# Design review: a minibinder for a DUF5655 domain

The target is a DUF5655 domain-containing protein from the Terrabacteria group.

Target sequence: MTPTLDGYLADQDPDAVRRLLTFRTMVTDLGDDIEERVHRTEVAWARTRVFAAAFIYSSRLEVAVDLLRRVHHPQLRDAFPTTQKVVTHRLTITEDEQLDDVLAGMLAEAYESVGPGTR

Starting binder sequence: NFISQEEKKEMYELADPEELAEMEKYYGSLSLEEAQALIKKIEQKILNAPDDADDGLHGEKGMKMMLLYMHIYYLENQ

Predicted complex (target, then binder):
Amino acid sequence: MTPTLDGYLADQDPDAVRRLLTFRTMVTDLGDDIEERVHRTEVAWARTRVFAAAFIYSSRLEVAVDLLRRVHHPQLRDAFPTTQKVVTHRLTITEDEQLDDVLAGMLAEAYESVGPGTR
Amino acid sequence: NFISQEEKKEMYELADPEELAEMEKYYGSLSLEEAQALIKKIEQKILNAPDDADDGLHGEKGMKMMLLYMHIYYLENQ
């Protein structure tokens, strides 16, 4: 049985939970064709394919955004190719203010360019 | 394009104590040669991944890959 979102968030740091729920809203606002997949260790969002994810690590929120290019970002912790075309960018979020329009723009690009699939 | 020496250096230098502890936990027993072989295997898997693969590095697996690069940097600069 896959966990529920409430189950994933249970017993996690309250600030990290609040930030994950804010990030979730930023993702789900992108469209009505997004599937949310809750796993034991992370939450992922997909259209045809996954384009964003998040997990809580200790007291901080880690978010992943998939793009067809490598970008720089002040909160970027790492960026790795997932395939020959897709680069997964992981950002560490420790303040509410970091869930901002720049991140929203990255998510919109991921939704449009990676989410449909990269045939 | 995988990770440059400058990127590995940055990953290591930005690490907090919890990340360093996890690096040691997962990879501390590996020699430089063993760590380099492991990362090369992971990189090859990525290069051979289908374009539609999406079960890769989003969560814990991505963090562990970073920790491995950090460990390699550490070993190279002892």

All structures and binding effects described here come from computational prediction, and none has been measured.

## The end of helix 3 and the following loop

A53D with L57Q versus the starting design, in predicted binding: a tie. Both mutations sit in the binder's loop between helices 3 and 4. Position 53 loses its backbone hydrogen bond to target R49. Binder L57 only grazes the target, whereas Q57 hydrogen-bonds to target T41 and, through its backbone, E42. These polar gains may be offset by losses elsewhere, including the packing of binder H58 against target A53 and D66. The starting design remains the current lead.

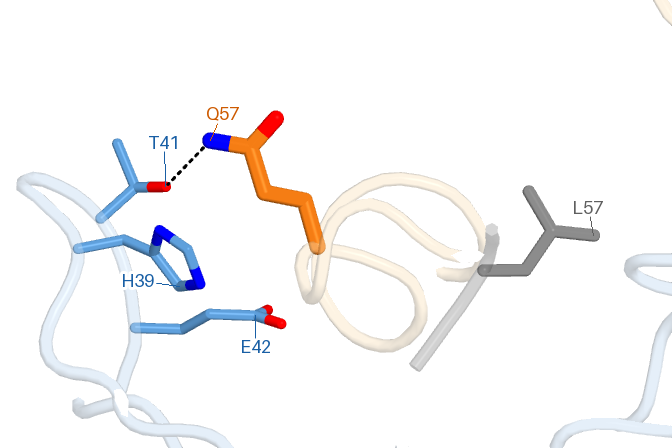
L57Q near target H39, T41 and E42, with the old binder laid onto the new pose, the old side chain gray, the new one orange and target residues blue. Only one of the repeated predictions is pictured each time, with dashes for its possible hydrogen bonds; the discussion ignores those that don't recur across predictions.

For the I46A and A53D design, predicted affinity holds steady. In helix 3, binder I46 rests against target P81, T82 and T83, while the smaller alanine reaches only T82. Binder A49 now meets target T83, which may compensate. This time binder D53 keeps the backbone hydrogen bond to target R49. Neither mutation is carried forward.

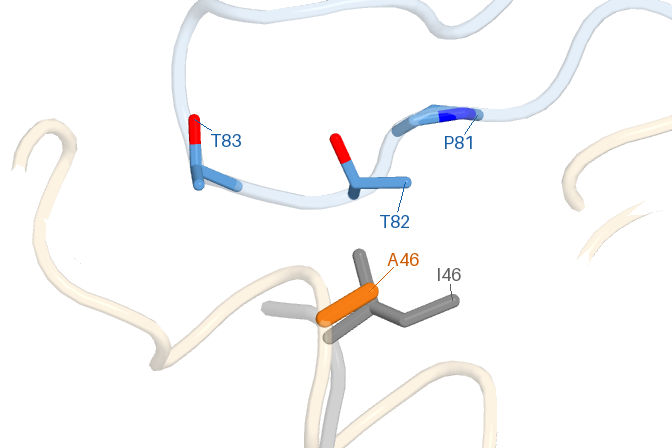
I46A beside target P81, T82 and T83.

Predicted binding after the loop mutations A49M and D54S: essentially unchanged. The longer M49 side chain settles against target T83. Binder S54 still lies against target R49 and V50 but lacks the aspartate's hydrogen bond to the V50 backbone. Added packing may balance lost polar contacts, which also include the salt bridge from binder E7 to target R70. The current lead stands.

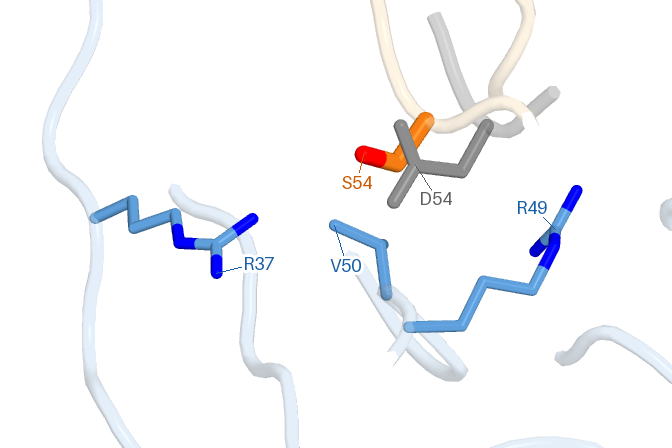
D54S with target R37, R49 and V50.

## The helices facing target Y57, R77 and F80

Following A15W and D16Q, predicted binding is sharply reduced, and the pair is dropped. In the current lead, these residues occupy the loop between helices 1 and 2, where A15 brushes target R77 and D16 forms a salt bridge with target R60. The new design cannot be placed reliably on the target, so its contacts offer no explanation. The bulk of tryptophan is a plausible cause, though it is not tested alone.

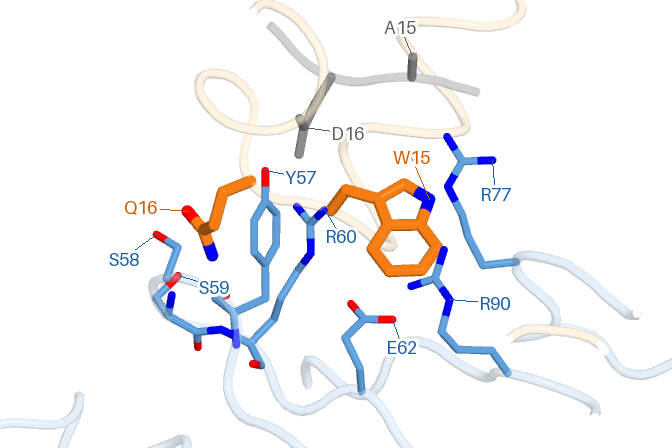
A15W and D16Q laid onto the earlier design's pose, near target Y57, R60 and R77.

The E22D design is predicted to bind more tightly than the current lead, and takes its place. In helix 2, binder E22 simply leans on target Y57. Aspartate keeps both that contact and the negative charge, and adds a hydrogen bond to the tyrosine. Binder E18 and E19 also gain backbone hydrogen bonds to target Y57, suggesting that a side chain shorter by one methylene lets the helix seat better around the ring.

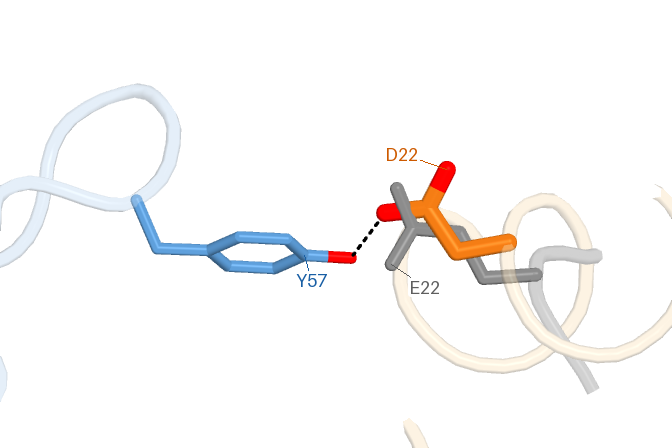
E22D next to target Y57.

For the G62L design, computed affinity relative to the current lead falls. Binder G62, in helix 4, makes only glancing contact with target D78 and F80. Leucine presses against both, as well as target T88 and R90, but binder E19 loses its backbone hydrogen bond to target Y57. The added side chain may act as a wedge, gaining local contact at the expense of the wider fit. Glycine stays.

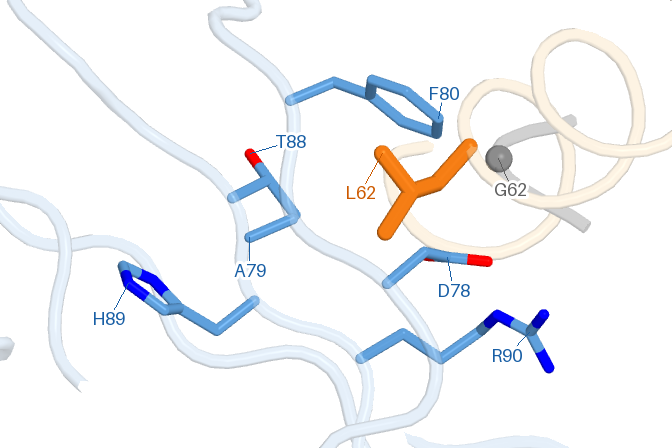
G62L among target D78, F80, T88 and R90.

M63W with M70Y versus the current lead, in predicted binding: advantage to the current lead. Both mutations put aromatic rings on helix 4. W63 touches the same target residues as methionine (F55, Y57 and R90), and Y70 adds a hydrogen bond to target R77. However, binder M11, E19 and D51 lose backbone hydrogen bonds to target R77, Y57 and T118, respectively. Extra bulk may again shift the binder, although either ring could be responsible.

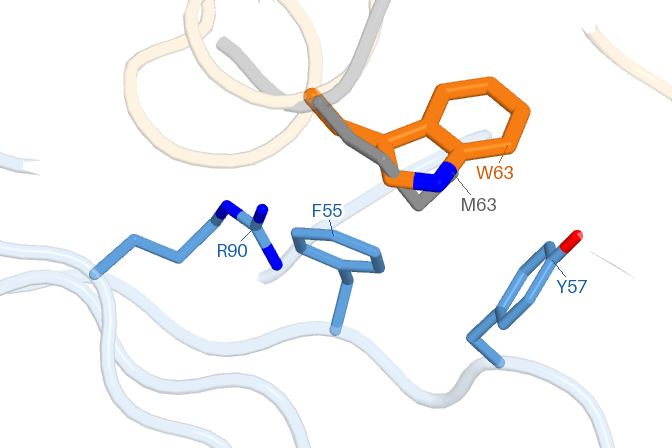
M63W with target F55, Y57 and R90.

For the L14K and D16S design, predicted affinity improves, and both mutations join E22D in the current lead. The contacts do not explain the gain. K14 in helix 1, like the leucine it replaces, only skims target R77. In the adjoining loop, S16 gives up the salt bridge to target R60, and binder E19 loses its own bridge to that arginine. A negative charge at position 16 thus appears dispensable, so its removal alone is unlikely to explain the A15W and D16Q result.

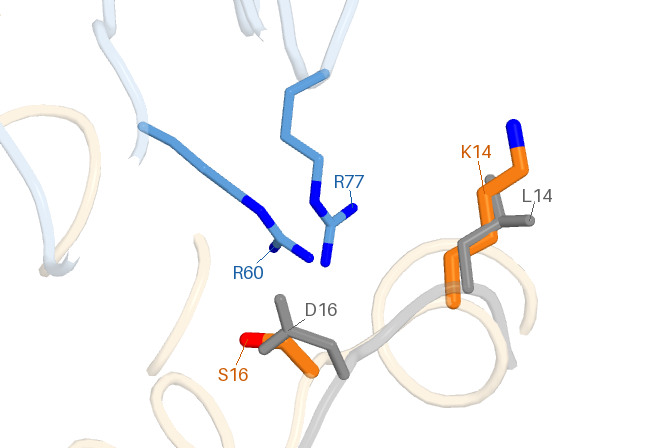
L14K and D16S near target R60 and R77.

Predicted binding after E7Y and E19W: greatly reduced, so neither is kept. In helix 1, binder Y7 trades a salt bridge with target R70 for contact with target D78 and a hydrogen bond to the A79 backbone. In helix 2, binder W19 lies against target R77 and R90 but loses the glutamate's salt bridge to R77 and its hold on Y57. Binder M11 also lets go of target R77 and F80. Aromatic packing seems a poor substitute for charge pairing here, though the two effects cannot be separated.

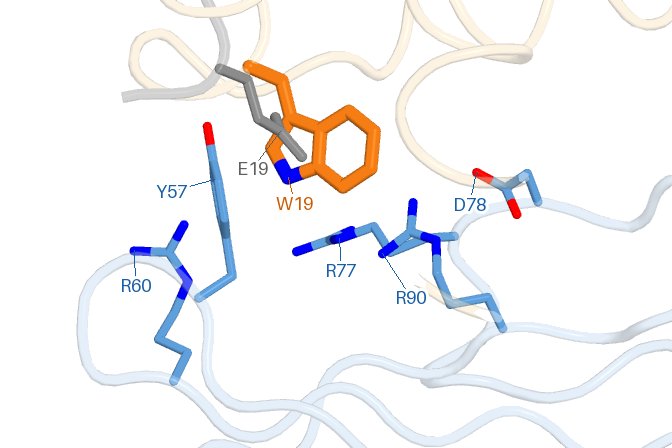
E19W among target Y57, R60, R77 and R90.

## Helices 3 and 4 and the target's C-terminal tail

Following I46A and L67Y, modelled binding is about the same, and the current lead is retained. Alanine in helix 3 again keeps target T82 while giving up P81 and T83. In helix 4, binder L67 has no lasting contact, whereas tyrosine reaches target Y57 with a hydrogen bond. Binder E19 meanwhile loses its backbone bond to that residue, so gains and losses may cancel.

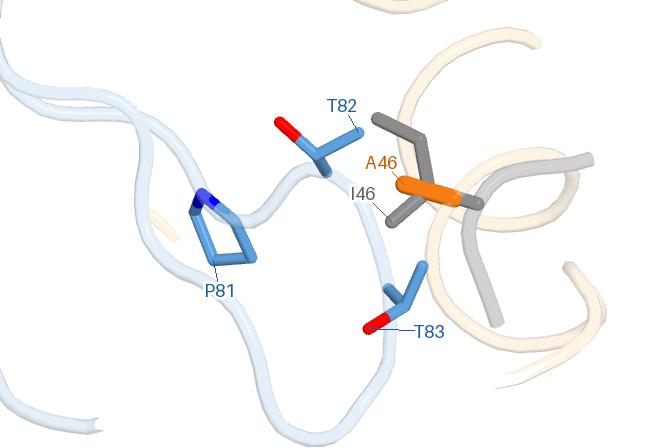
I46A alongside target P81, T82 and T83.

The L20K and D52N design is expected to bind about as well as the current lead, and is not adopted. Position 20, in helix 2, has no consistent target contact as either residue. In the loop after helix 3, N52 nestles against target G117 and T118 and hydrogen-bonds to T118, where D52 makes only light contact. The extra attachment to the target's tail appears to add little.

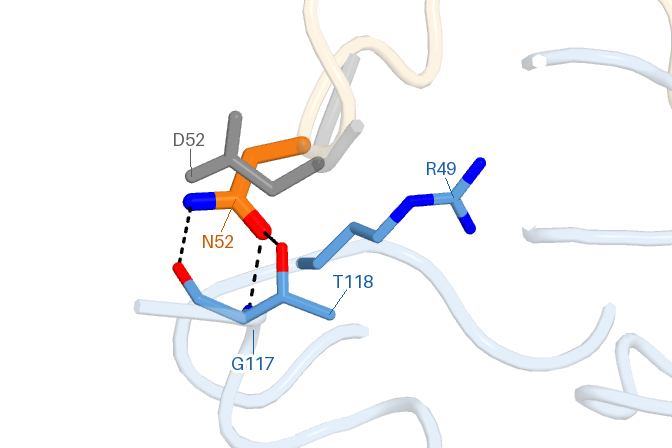
D52N near target R49, G117 and T118.

For the A53D and M63R design, predicted affinity stays level with the current lead. Binder loop residue 53 keeps its hydrogen bond to target R49, a backbone contact that needs no particular side chain. In helix 4, R63 loses target F55 but still lies along Y57 and R90. Arginine's long, flexible stem may stand in for methionine despite the nearby positive charge. Both mutations are left behind.

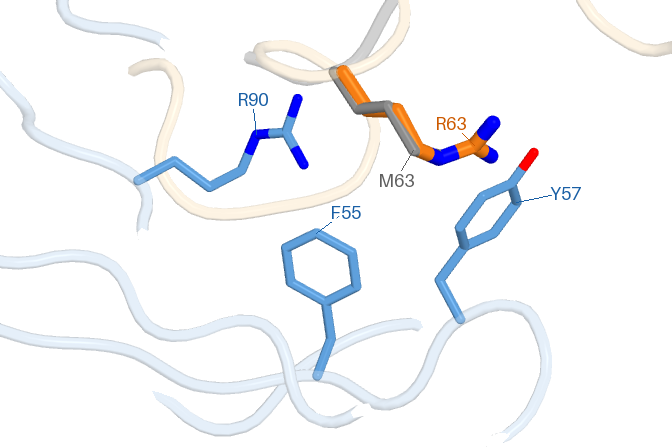
M63R beside target F55, Y57 and R90.

## The target's R77 strand and surrounding loops

M11W with D55T versus the current lead, in predicted binding: advantage to the new design, which becomes the current lead. In helix 1, W11 keeps the backbone hydrogen bond to target R77 and shifts its packing from target F80 to D78. Its indole NH, a donor that methionine lacks, also bonds to the R77 backbone. In the loop after helix 3, T55 hydrogen-bonds to the backbone of target T82, where D55 has no stable partner. Either mutation or both may supply the gain, which comes even as binder D54 loses contacts with target R37, R49 and V50.

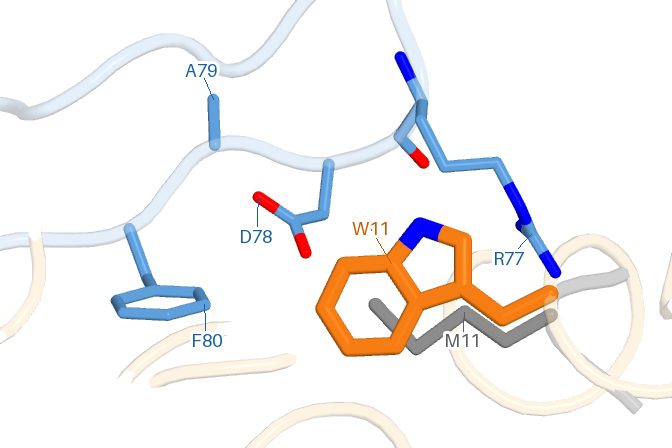
M11W along target R77, D78, A79 and F80.

For the E19W and E60D design, predicted affinity declines steeply, and the current lead stands. Binder W19, in helix 2, touches target Y57 and R77, but the backbone hydrogen bond to the former and the salt bridge to the latter are gone. In helix 4, the conservative D60 stays against target T41 and adds a backbone hydrogen bond to target E42. E19W is the likelier cause, since both designs containing it lose heavily, although neither isolates it.

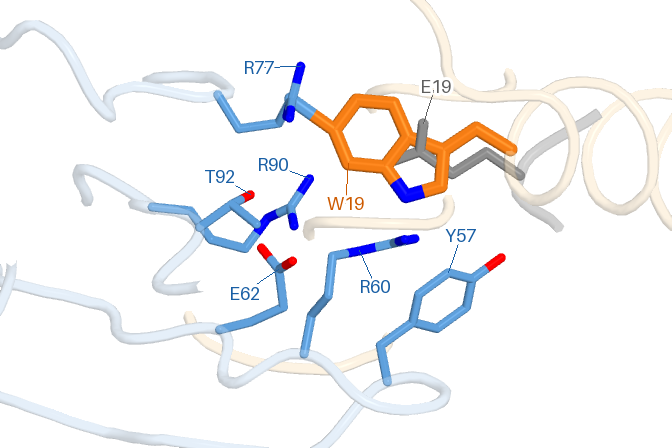
E19W with target Y57, R60, R77 and R90.

Computed binding after L57E: reduced, so leucine stays. In the current lead, this loop residue rests on target F80 and T82. Glutamate turns instead to target H39 and T41, hydrogen-bonding to the threonine, and binder T55 loses its bond to target T82. The earlier Q57 also turns toward T41, yet that design ties. The difference may lie in glutamate's charge, or in leucine now having firmer contacts to lose.

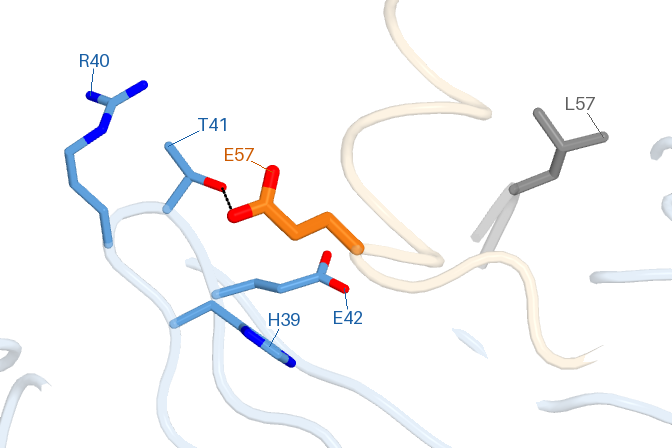
L57E near target H39, R40, T41 and E42, with the old binder laid onto the new pose.

Following D52F, predicted binding is essentially unaltered, and the mutation is not kept. In the current lead, binder loop residue D52 lies against target G117 and T118 and hydrogen-bonds to T118. Phenylalanine keeps the packing, gives up that bonding, reaches target L68 and gains a backbone hydrogen bond to target R49. Binder D51 also loses its salt bridge to target K85. The new contacts seem to replace the old without net benefit.

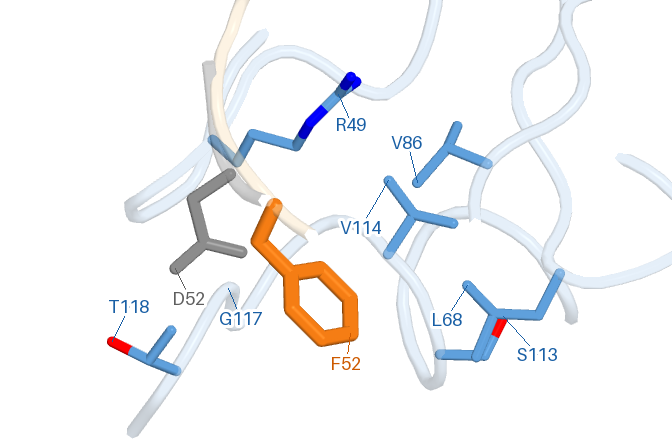
D52F among target R49, L68, G117 and T118.

## The interface as a whole

The best design overall carries M11W, L14K, D16S, E22D and D55T. It has a confidently modelled interface and is predicted to bind far better than the starting design.

Final binder sequence: NFISQEEKKEWYEKASPEELADMEKYYGSLSLEEAQALIKKIEQKILNAPDDADTGLHGEKGMKMMLLYMHIYYLENQ

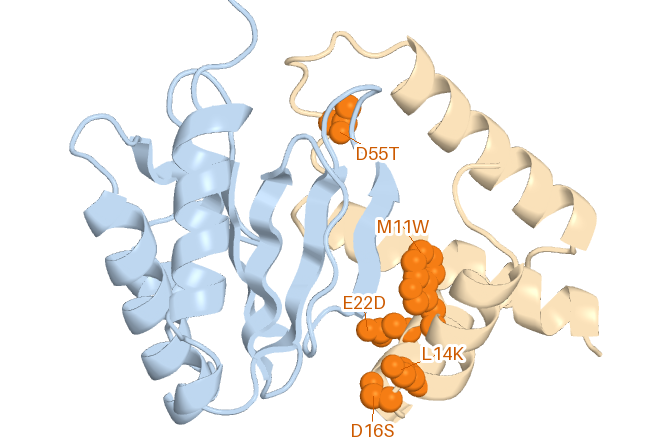
The whole final complex, with the target pale blue, the binder pale orange and side chains that differ from the start as orange spheres.

The predictions favor acidic residues on helix 2, fitted closely around target Y57. A short aspartate at binder position 22 is the only gain traced to a single mutation. Glutamates at 18 and 19 hold the same tyrosine while pairing with target R60 and R77, respectively. Binder W11 and T55, which hydrogen-bond to the target's backbone, are favored as a pair. So are K14 and S16, with the serine hydrogen-bonding to target R60 in the final model.

The favored design covers target F80 with nonpolar side chains, binder I3, L57 and M65, and keeps glycine at 62. Binder positions 46, 52 and 53 appear tolerant, and 63 appears to accept a flexible methionine or arginine. The predictions argue against leucine at 62, glutamate at 57, tryptophan in place of E19, and the pairs A15W with D16Q and M63W with M70Y. Added bulk is least promising where it loosens the binder's hold on target Y57 and R77.